# Designing a nanobody against a DUF427 protein

The target is a DUF427 domain-containing protein from Hyphomicrobiales.

Target sequence: MPEKPVRIPGPDHPITIEANPARVVVTLAGRVIADSRRALTLREASYPPVQYIPRDDVDMSLLETSLHTTYCPYKGQCSYYSIPFGGEGAVNAAWSYEAPYQSVVAIKDHLAFYPDRVDRIAQD

Starting nanobody, numbered sequentially rather than by antibody convention: EVQLVESGGGLVQAGGSLRLSCVASGISLENIVVAWYRQPPGNERDWVATIIADRKEYADSVKGRFTVSRDNAKNTLYLQMNSLEPEDTATYYCWDNRDFIWGQGTLVTVSS

Folding the sequences together gives this model.
């Protein structure tokens, strides 16, 4: 089995991570999935910024582990969660790098959400 | 211009302690990911510890012996190294996730 490629972020493919002092709240169907003042903003290349929310600030009882996984050469293997009460539109609505590569280790124990698979990701 | 300057390395006997410093200029360390790496003689750089906000992460080989910290008023990253072992011999570098900048390094030699 060939080795998975591993790459280190740099000027050609930057990944930066900064503390987000704003309150980040994720809601679906009137329920609060996550509520945090300790989110991290990850910016990767030209992609839209992503809020990574500490696992402790996510109501994990509302989430279901998915068998779906993906791989990023910069961040590692990505695990997914669904939000069952959200139905088909919330399948694999959240992701997490459980064992992130060293250059992005800061996002360990954090979850991020697809904006189009929840009702709102608000920042106050 | 962003600069990171490490200091505090030296020769220490096994079981001893050292505190490394990394003074930053041109950037505030307060809200970004900063880390310590080390490069043992003849080897690649290895990750040691990372700090962002109130959260710290350590490589398994240094857990319980090393502590990373940051003084925002002095814009300085620290690495307190206790119970040093010969395997800790390396040049230690601080690293800035935002600018991908390394310092010049500070050499730590642990003798038996």
């Amino acid at each position: 089995m060939p080795e998975k490629p591993v790459r280190i972020p740099g000027p050609d493919h930057p990944i930066t991570i900064e503390a987000n002092p704003a309150r980040v709240v994720v809601t679906l169907a009137g329920r609060v999935i996550a509520d945090s003042r300790r989110a991290l903003t990850l910016r990767e290349a030209s992609y839209p910024p992503v809020q990574y929310i500490p696992r402790d600030d996510v109501d994990m009882s509302l989430l279901e582990t998915s068998l779906h996984t993906t791989y990023c050469p910069y961040k590692g293997q990505c695990s997914y969660y669904s939000i069952p009460f959200g139905g088909e539109g919330a399948v694999n609505a959240a992701w997490s790098y459980e064992a992130p590569y060293q250059s992005v280790v800061a996002i360990k124990d954090h979850l991020a959400f697809y904006p189009d698979r929840v009702d709102r990701i608000a920042q106050d | 211009e962003v600069q990171l300057v490490e200091s505090g390395g030296g020769l220490v006997q096994a079981g001893g302690s050292l505190r490394l410093s990394c003074v930053a200029s041109g950037i505030s360390l307060e809200n970004i990911v900063v880390a310590w790496y080390r490069q043992p003689p003849g080897n690649e750089r290895d990750w040691v510890a990372t700090i962002i906000a109130d959260r710290k992460e350590y490589a398994d080989s240094v857990k319980g012996r090393f502590t990373v910290s940051r003084d925002n008023a002095k814009n300085t990253l620290y690495l307190q190294m206790n119970s040093l072992e010969p395997e800790d011999t390396a040049t230690y570098y601080c690293w800035d996730n935002r600018d991908f900048i390394w310092g010049q390094g500070t050499l730590v030699t642990v003798s038996s």

All structures and binding outcomes here are computed, not measured.

## Round 1: alanine 53 to glycine

Ala53 lies in the nanobody's second binding loop, CDR2, with no reliably modelled contacts. What does removing its methyl group do?

Prediction: Affinity decreases. Neither version docks convincingly, so contacts cannot explain why. The starting design remains the current lead.

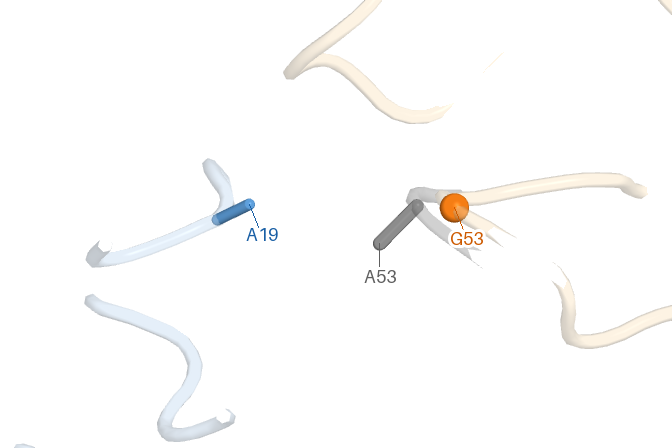
Alanine 53 to glycine near target Ala19, with old side chains gray, new ones orange and target residues blue. Throughout, dashed lines are the polar contacts of just the one model drawn; only those that persist from model to model count as bonds in the text.

## Round 2: glutamate 57 to isoleucine

Glu57, also in CDR2, has no dependable contacts either. How does a hydrophobic replacement fare?

Prediction: Affinity increases, and the mutation is kept. The nanobody now docks with Ile57 against the target's helical Val105, which may suit it better than a long, charged side chain.

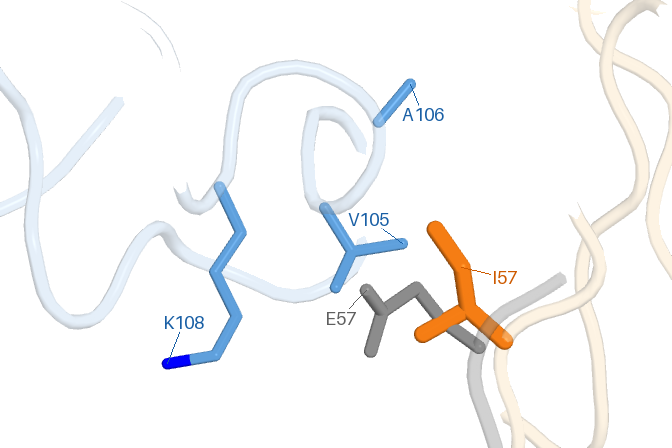
Glutamate 57 to isoleucine near target Val105, Ala106 and Lys108.

## Round 3: asparagine 31 to aspartate, valine 33 to isoleucine

In CDR1, Asn31 shares a backbone hydrogen bond with target Ala19, and Val33 rests on target Ile17. What follows from adding charge and bulk?

Prediction: A large loss, with no reliable pose remaining. Either mutation could disturb the fit along this target strand.

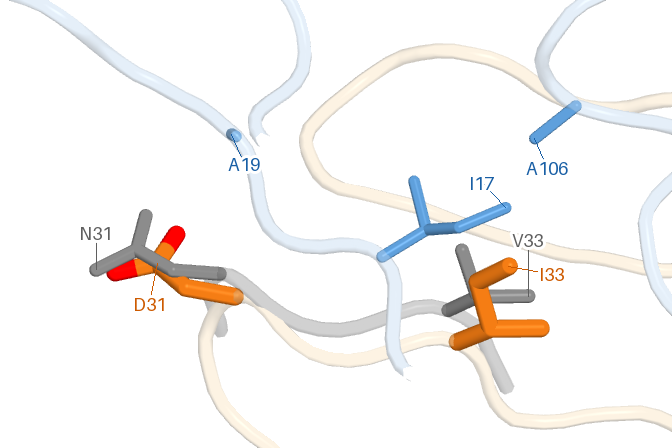
Asparagine 31 to aspartate and valine 33 to isoleucine near target Ile17 and Ala19.

## Round 4: isoleucine 52 to methionine

Ile52 in CDR2 sits against target Glu18 and Leu40. Can an unbranched side chain do that job?

Prediction: Affinity decreases sharply, and docking becomes uncertain. Flexible methionine may lack the compact shape this spot needs.

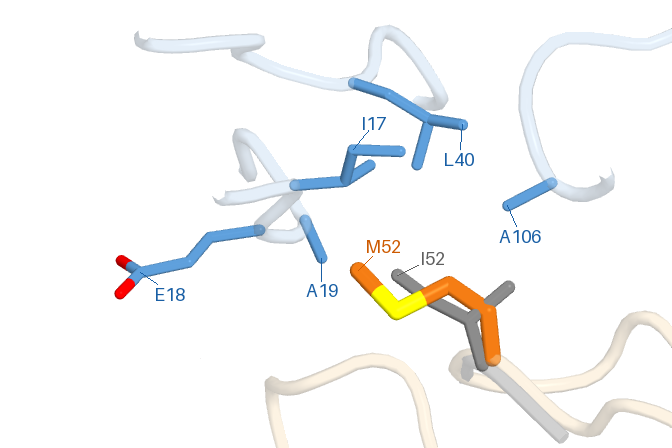
Isoleucine 52 to methionine near target Ile17, Glu18 and Leu40.

## Round 5: isoleucine 32 to leucine

Ile32 in CDR1 leans on target Glu18. Does moving its branch point matter?

Prediction: The loss is large, and no dependable pose survives. Isoleucine's branch beside the backbone favors extended chains, which may help align CDR1 with the target strand.

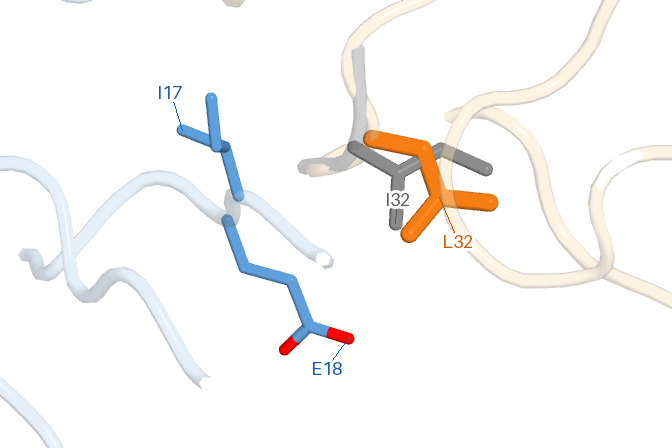
Isoleucine 32 to leucine near target Ile17 and Glu18.

## Round 6: arginine 98 to glycine

Arg98 in CDR3 only grazes target Thr16 and Glu18. What happens without its side chain?

Prediction: Affinity falls steeply, and the pose becomes unreliable. Such light contacts hardly explain this; glycine may loosen the loop, or positive charge near Glu18 may matter.

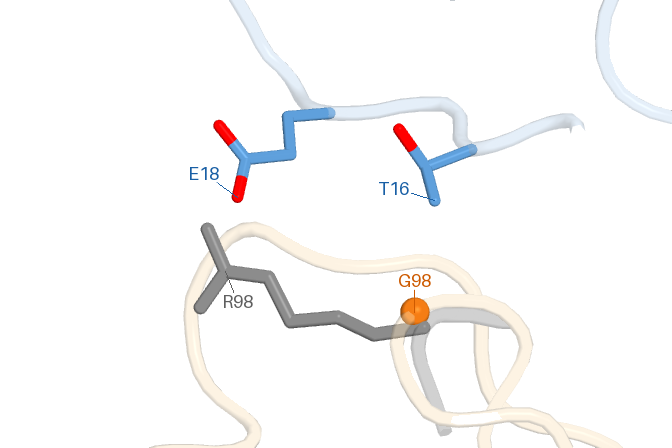
Arginine 98 to glycine near target Thr16 and Glu18.

## Round 7: asparagine 31 to leucine, valine 33 to leucine

Asn31 still bonds to the backbone of target Ala19, and Val33 touches target Ile17. How do two leucines compare?

Prediction: A large gain, and both join the current lead. Leu31 keeps the backbone bond and packs against target Ala19 and Pro21, while Leu33 adds a backbone bond to Ile17. Tighter strand pairing probably helps, though the credit cannot be divided here. Elsewhere, nanobody Ile52 reaches target Ile17 and Ile57 reaches target Ala106, while nanobody Thr50, Trp95 and Phe100 each shed a contact.

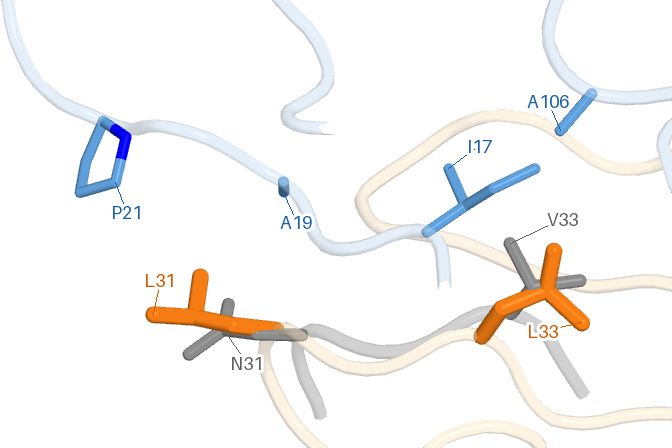
Asparagine 31 and valine 33 to leucine near target Ile17, Ala19 and Pro21.

## Round 8: isoleucine 57 to aspartate

Ile57 now touches target Val105 and Ala106. What does a short acid do here?

Prediction: Affinity is about unchanged, and Ile57 stays. Asp57 touches only Val105, but new contacts may compensate, including a hydrogen bond from nanobody Tyr37 to target Gln102. Hydrophobicity seems optional here.

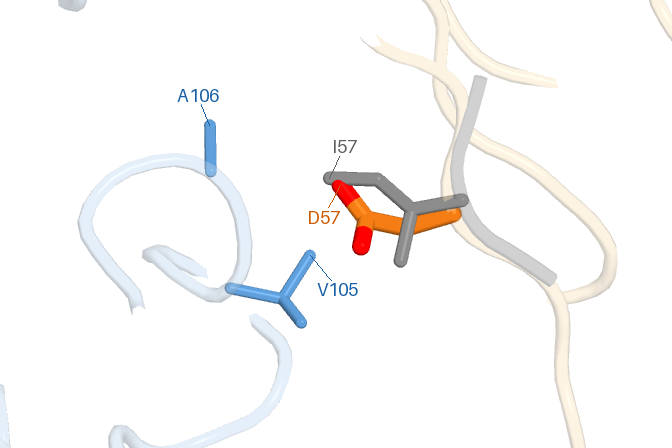
Isoleucine 57 to aspartate near target Val105 and Ala106.

## Round 9: phenylalanine 100 to tyrosine

Phe100 in CDR3 lies against target Pro14 and Thr16. What difference does a hydroxyl make?

Prediction: Affinity increases, so Tyr100 is carried forward. It packs against target Gly10, Pro14 and Ile15 and hydrogen-bonds to the Ile15 backbone. The hydroxyl likely anchors the ring where the target's loop meets its strand.

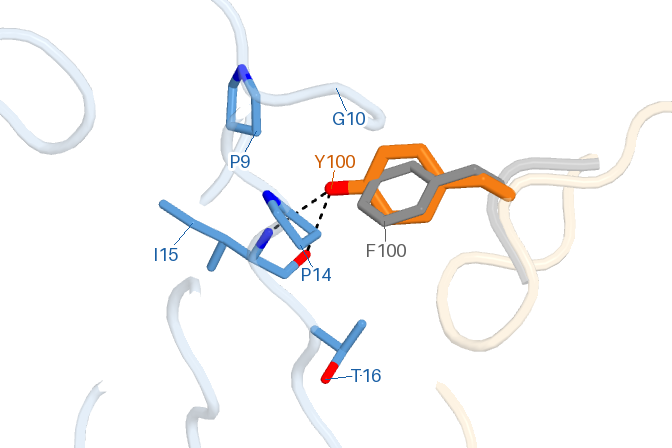
Phenylalanine 100 to tyrosine near target Gly10, Pro14, Ile15 and Thr16.

## Round 10: leucine 31 to valine

Leu31 covers target Ala19 and Pro21 and bonds to the Ala19 backbone. How does a shorter hydrophobe perform?

Prediction: It brings a large loss. Val31 retains the backbone bond but neither packing contact, suggesting that leucine's reach matters.

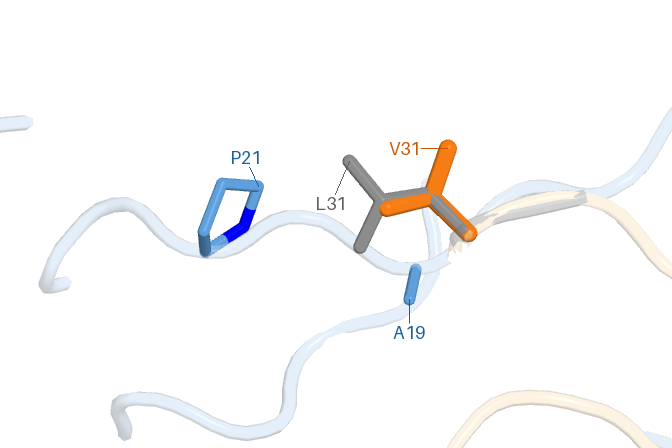
Leucine 31 to valine near target Ala19 and Pro21.

## Round 11: alanine 53 to glycine, isoleucine 57 to asparagine

Ala53 brushes target Ala19, while Ile57 meets target Val105 and Ala106. What comes of changing both?

Prediction: Affinity decreases. Gly53 makes no lasting contact, Asn57 touches only Val105, and nanobody Arg55 lets go of Ala106. Glycine's earlier predicted loss makes it a suspect, but either mutation could contribute.

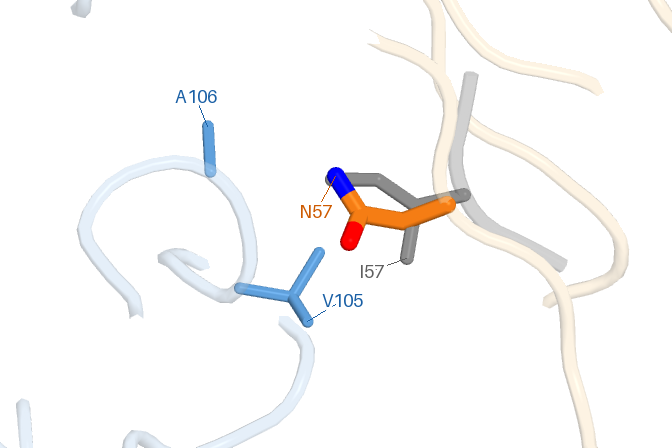
Isoleucine 57 to asparagine near target Val105 and Ala106.

## Round 12: aspartate 99 to asparagine

Asp99 in CDR3 has no persistent target contact. Does its charge count?

Prediction: Affinity holds steady, and Asp99 is retained. Asn99 also stays clear of the target, which probably explains the tolerance, although nanobody Arg98 slips off target Glu18.

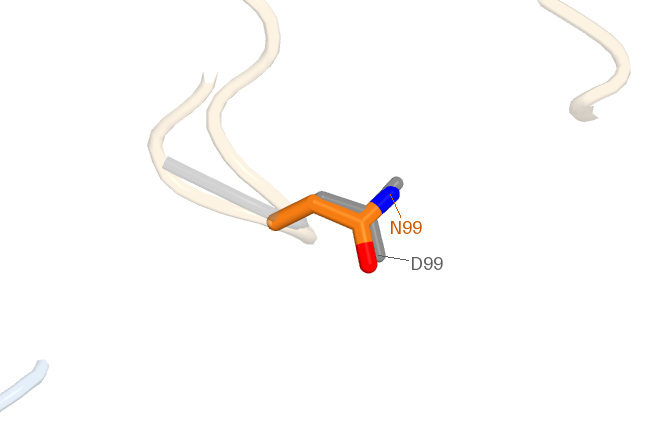
Aspartate 99 to asparagine, with no target residue close enough to draw.

## Round 13: arginine 55 to asparagine

Arg55 in CDR2 touches target Ala106 and His110 and hydrogen-bonds to the Ala106 backbone. What does shortening and neutralizing it do?

Prediction: There is no clear change, and Arg55 stays. Asn55 makes no stable contact, so arginine's interactions apparently add little, perhaps because fixing its flexible chain in place offsets them.

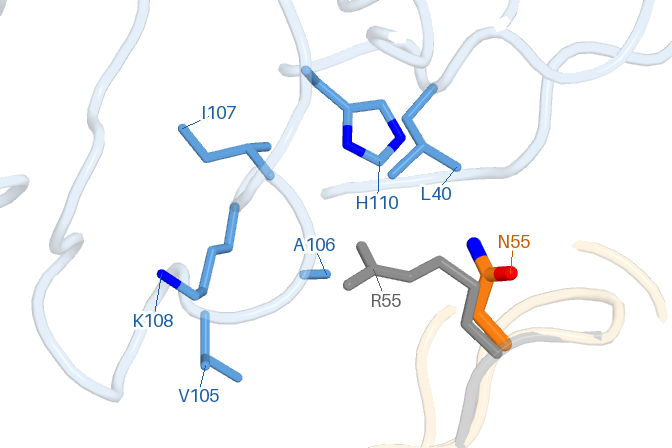
Arginine 55 to asparagine near target Ala106 and His110.

## Round 14: leucine 33 to isoleucine

Leu33 packs against target Ile17 and pairs with its backbone. Are the two isomers interchangeable?

Prediction: Affinity drops greatly, and docking is no longer reliable. Branching beside the backbone, as in valine too, may hinder close pairing. Ile33 could therefore also account for round 3.

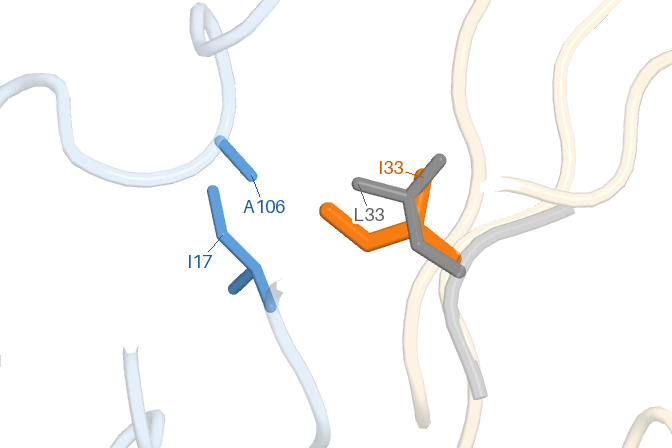
Leucine 33 to isoleucine near target Ile17 and Ala106.

## Round 15: isoleucine 52 to leucine

Ile52 contacts target Ile17, Glu18 and Leu40. How does leucine fit?

Prediction: The result is a loss. Leu52 keeps Glu18 and Leu40 but trades Ile17 for Ala19. As with methionine, shape seems to matter more than hydrophobicity alone.

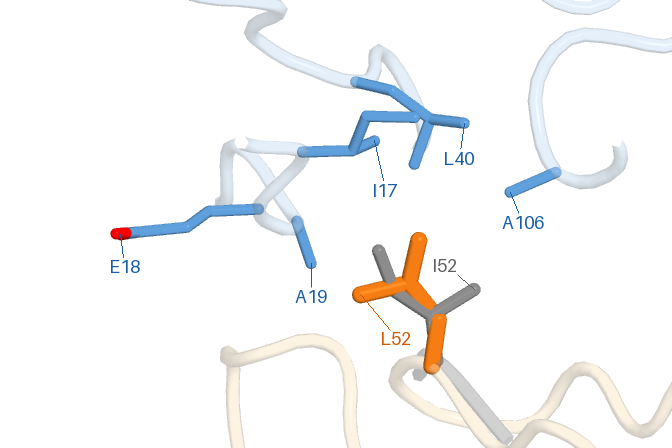
Isoleucine 52 to leucine near target Ile17, Glu18, Ala19 and Leu40.

## Round 16: tyrosine 100 to valine

Tyr100 spans target Gly10, Pro14 and Ile15, bonding to the last one's backbone. What does a small hydrophobe offer?

Prediction: Affinity decreases greatly. Val100 makes no sustained contact, presumably because it is too short.

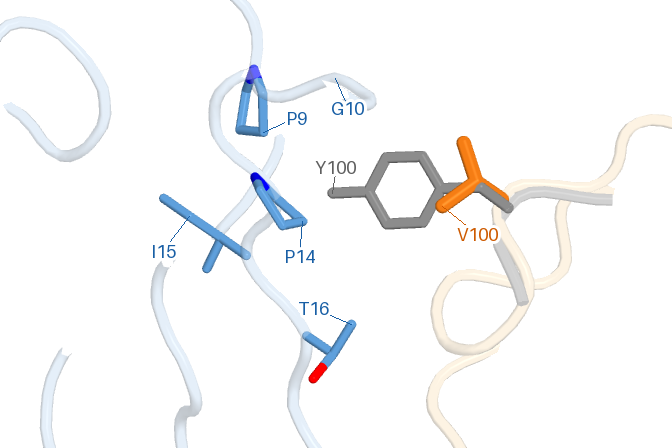
Tyrosine 100 to valine near target Gly10, Pro14 and Ile15.

## Round 17: arginine 98 to lysine

Arg98 rests against target Glu18. How does another long, positive side chain compare?

Prediction: The two are about level, and Arg98 remains. Lys98 keeps the packing and adds a salt bridge to Glu18, whose benefit may be offset by the cost of shedding water.

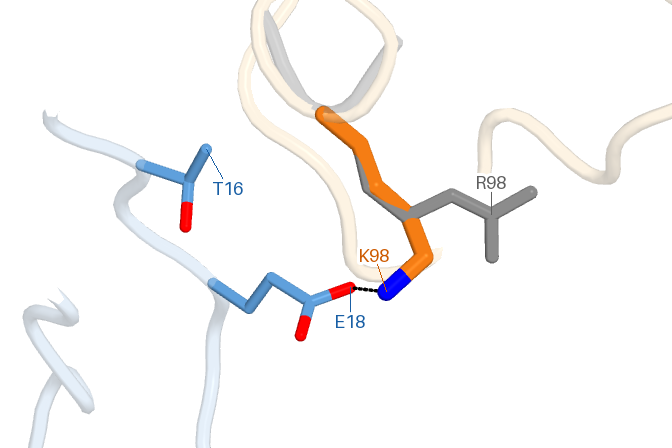
Arginine 98 to lysine near target Thr16 and Glu18.

## Round 18: tyrosine 100 to leucine

Tyr100 still lies over target Gly10, Pro14 and Ile15, with its hydrogen bond intact. Can leucine stand in?

Prediction: Affinity decreases, though less than with valine. Leu100 merely skims target Pro14 and Thr16, probably recovering little of the ring's packing, and the hydrogen bond is gone.

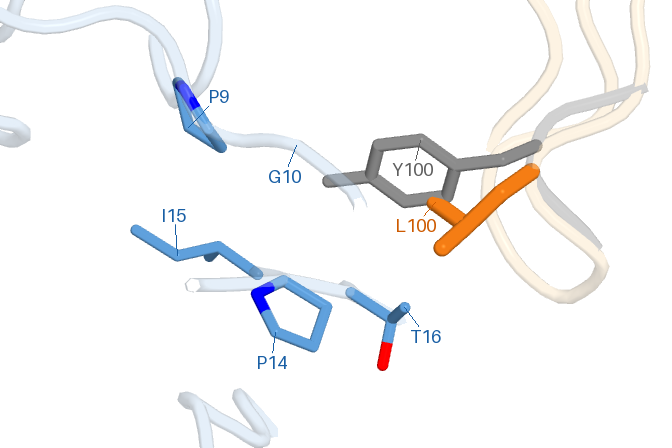
Tyrosine 100 to leucine near target Pro14, Ile15 and Thr16.

## The final design

The best design dates from round 9 and carries Leu31, Leu33, Ile57 and Tyr100. It has a confidently modelled interface and a large predicted gain over the start.

Final nanobody: EVQLVESGGGLVQAGGSLRLSCVASGISLELILVAWYRQPPGNERDWVATIIADRKIYADSVKGRFTVSRDNAKNTLYLQMNSLEPEDTATYYCWDNRDYIWGQGTLVTVSS

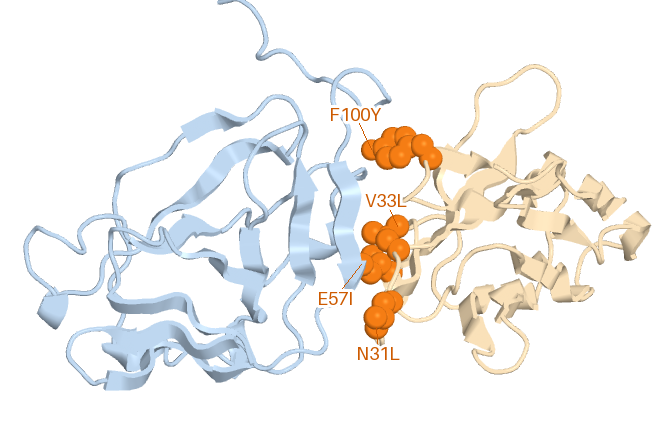
The final complex, with the target pale blue, the nanobody pale orange and mutated side chains as orange spheres.

## What this target wants

The predictions favor a binder that follows the target strand from Ile15 to Ala19. Nanobody residues 31 and 33 pair with its backbone, and Asn97, never varied, adds hydrogen bonds. Side-chain shape appears critical: leucine at 31 to reach target Pro21, leucine at 33 against target Ile17, and isoleucine at 32 and 52 around target Glu18.

In CDR3, the models prefer tyrosine at 100, for both packing and hydrogen bonding, and arginine or lysine at 98. Beside the target helix, position 57 accepts isoleucine or aspartate, with nanobody Trp47 also touching target Val105. Positions 55 and 99 tolerate asparagine.

The predictions argue against glycine at 53 or 98, valine at 31, methionine at 52, small aliphatic residues at 100, and swapping leucine and isoleucine at 32, 33 or 52.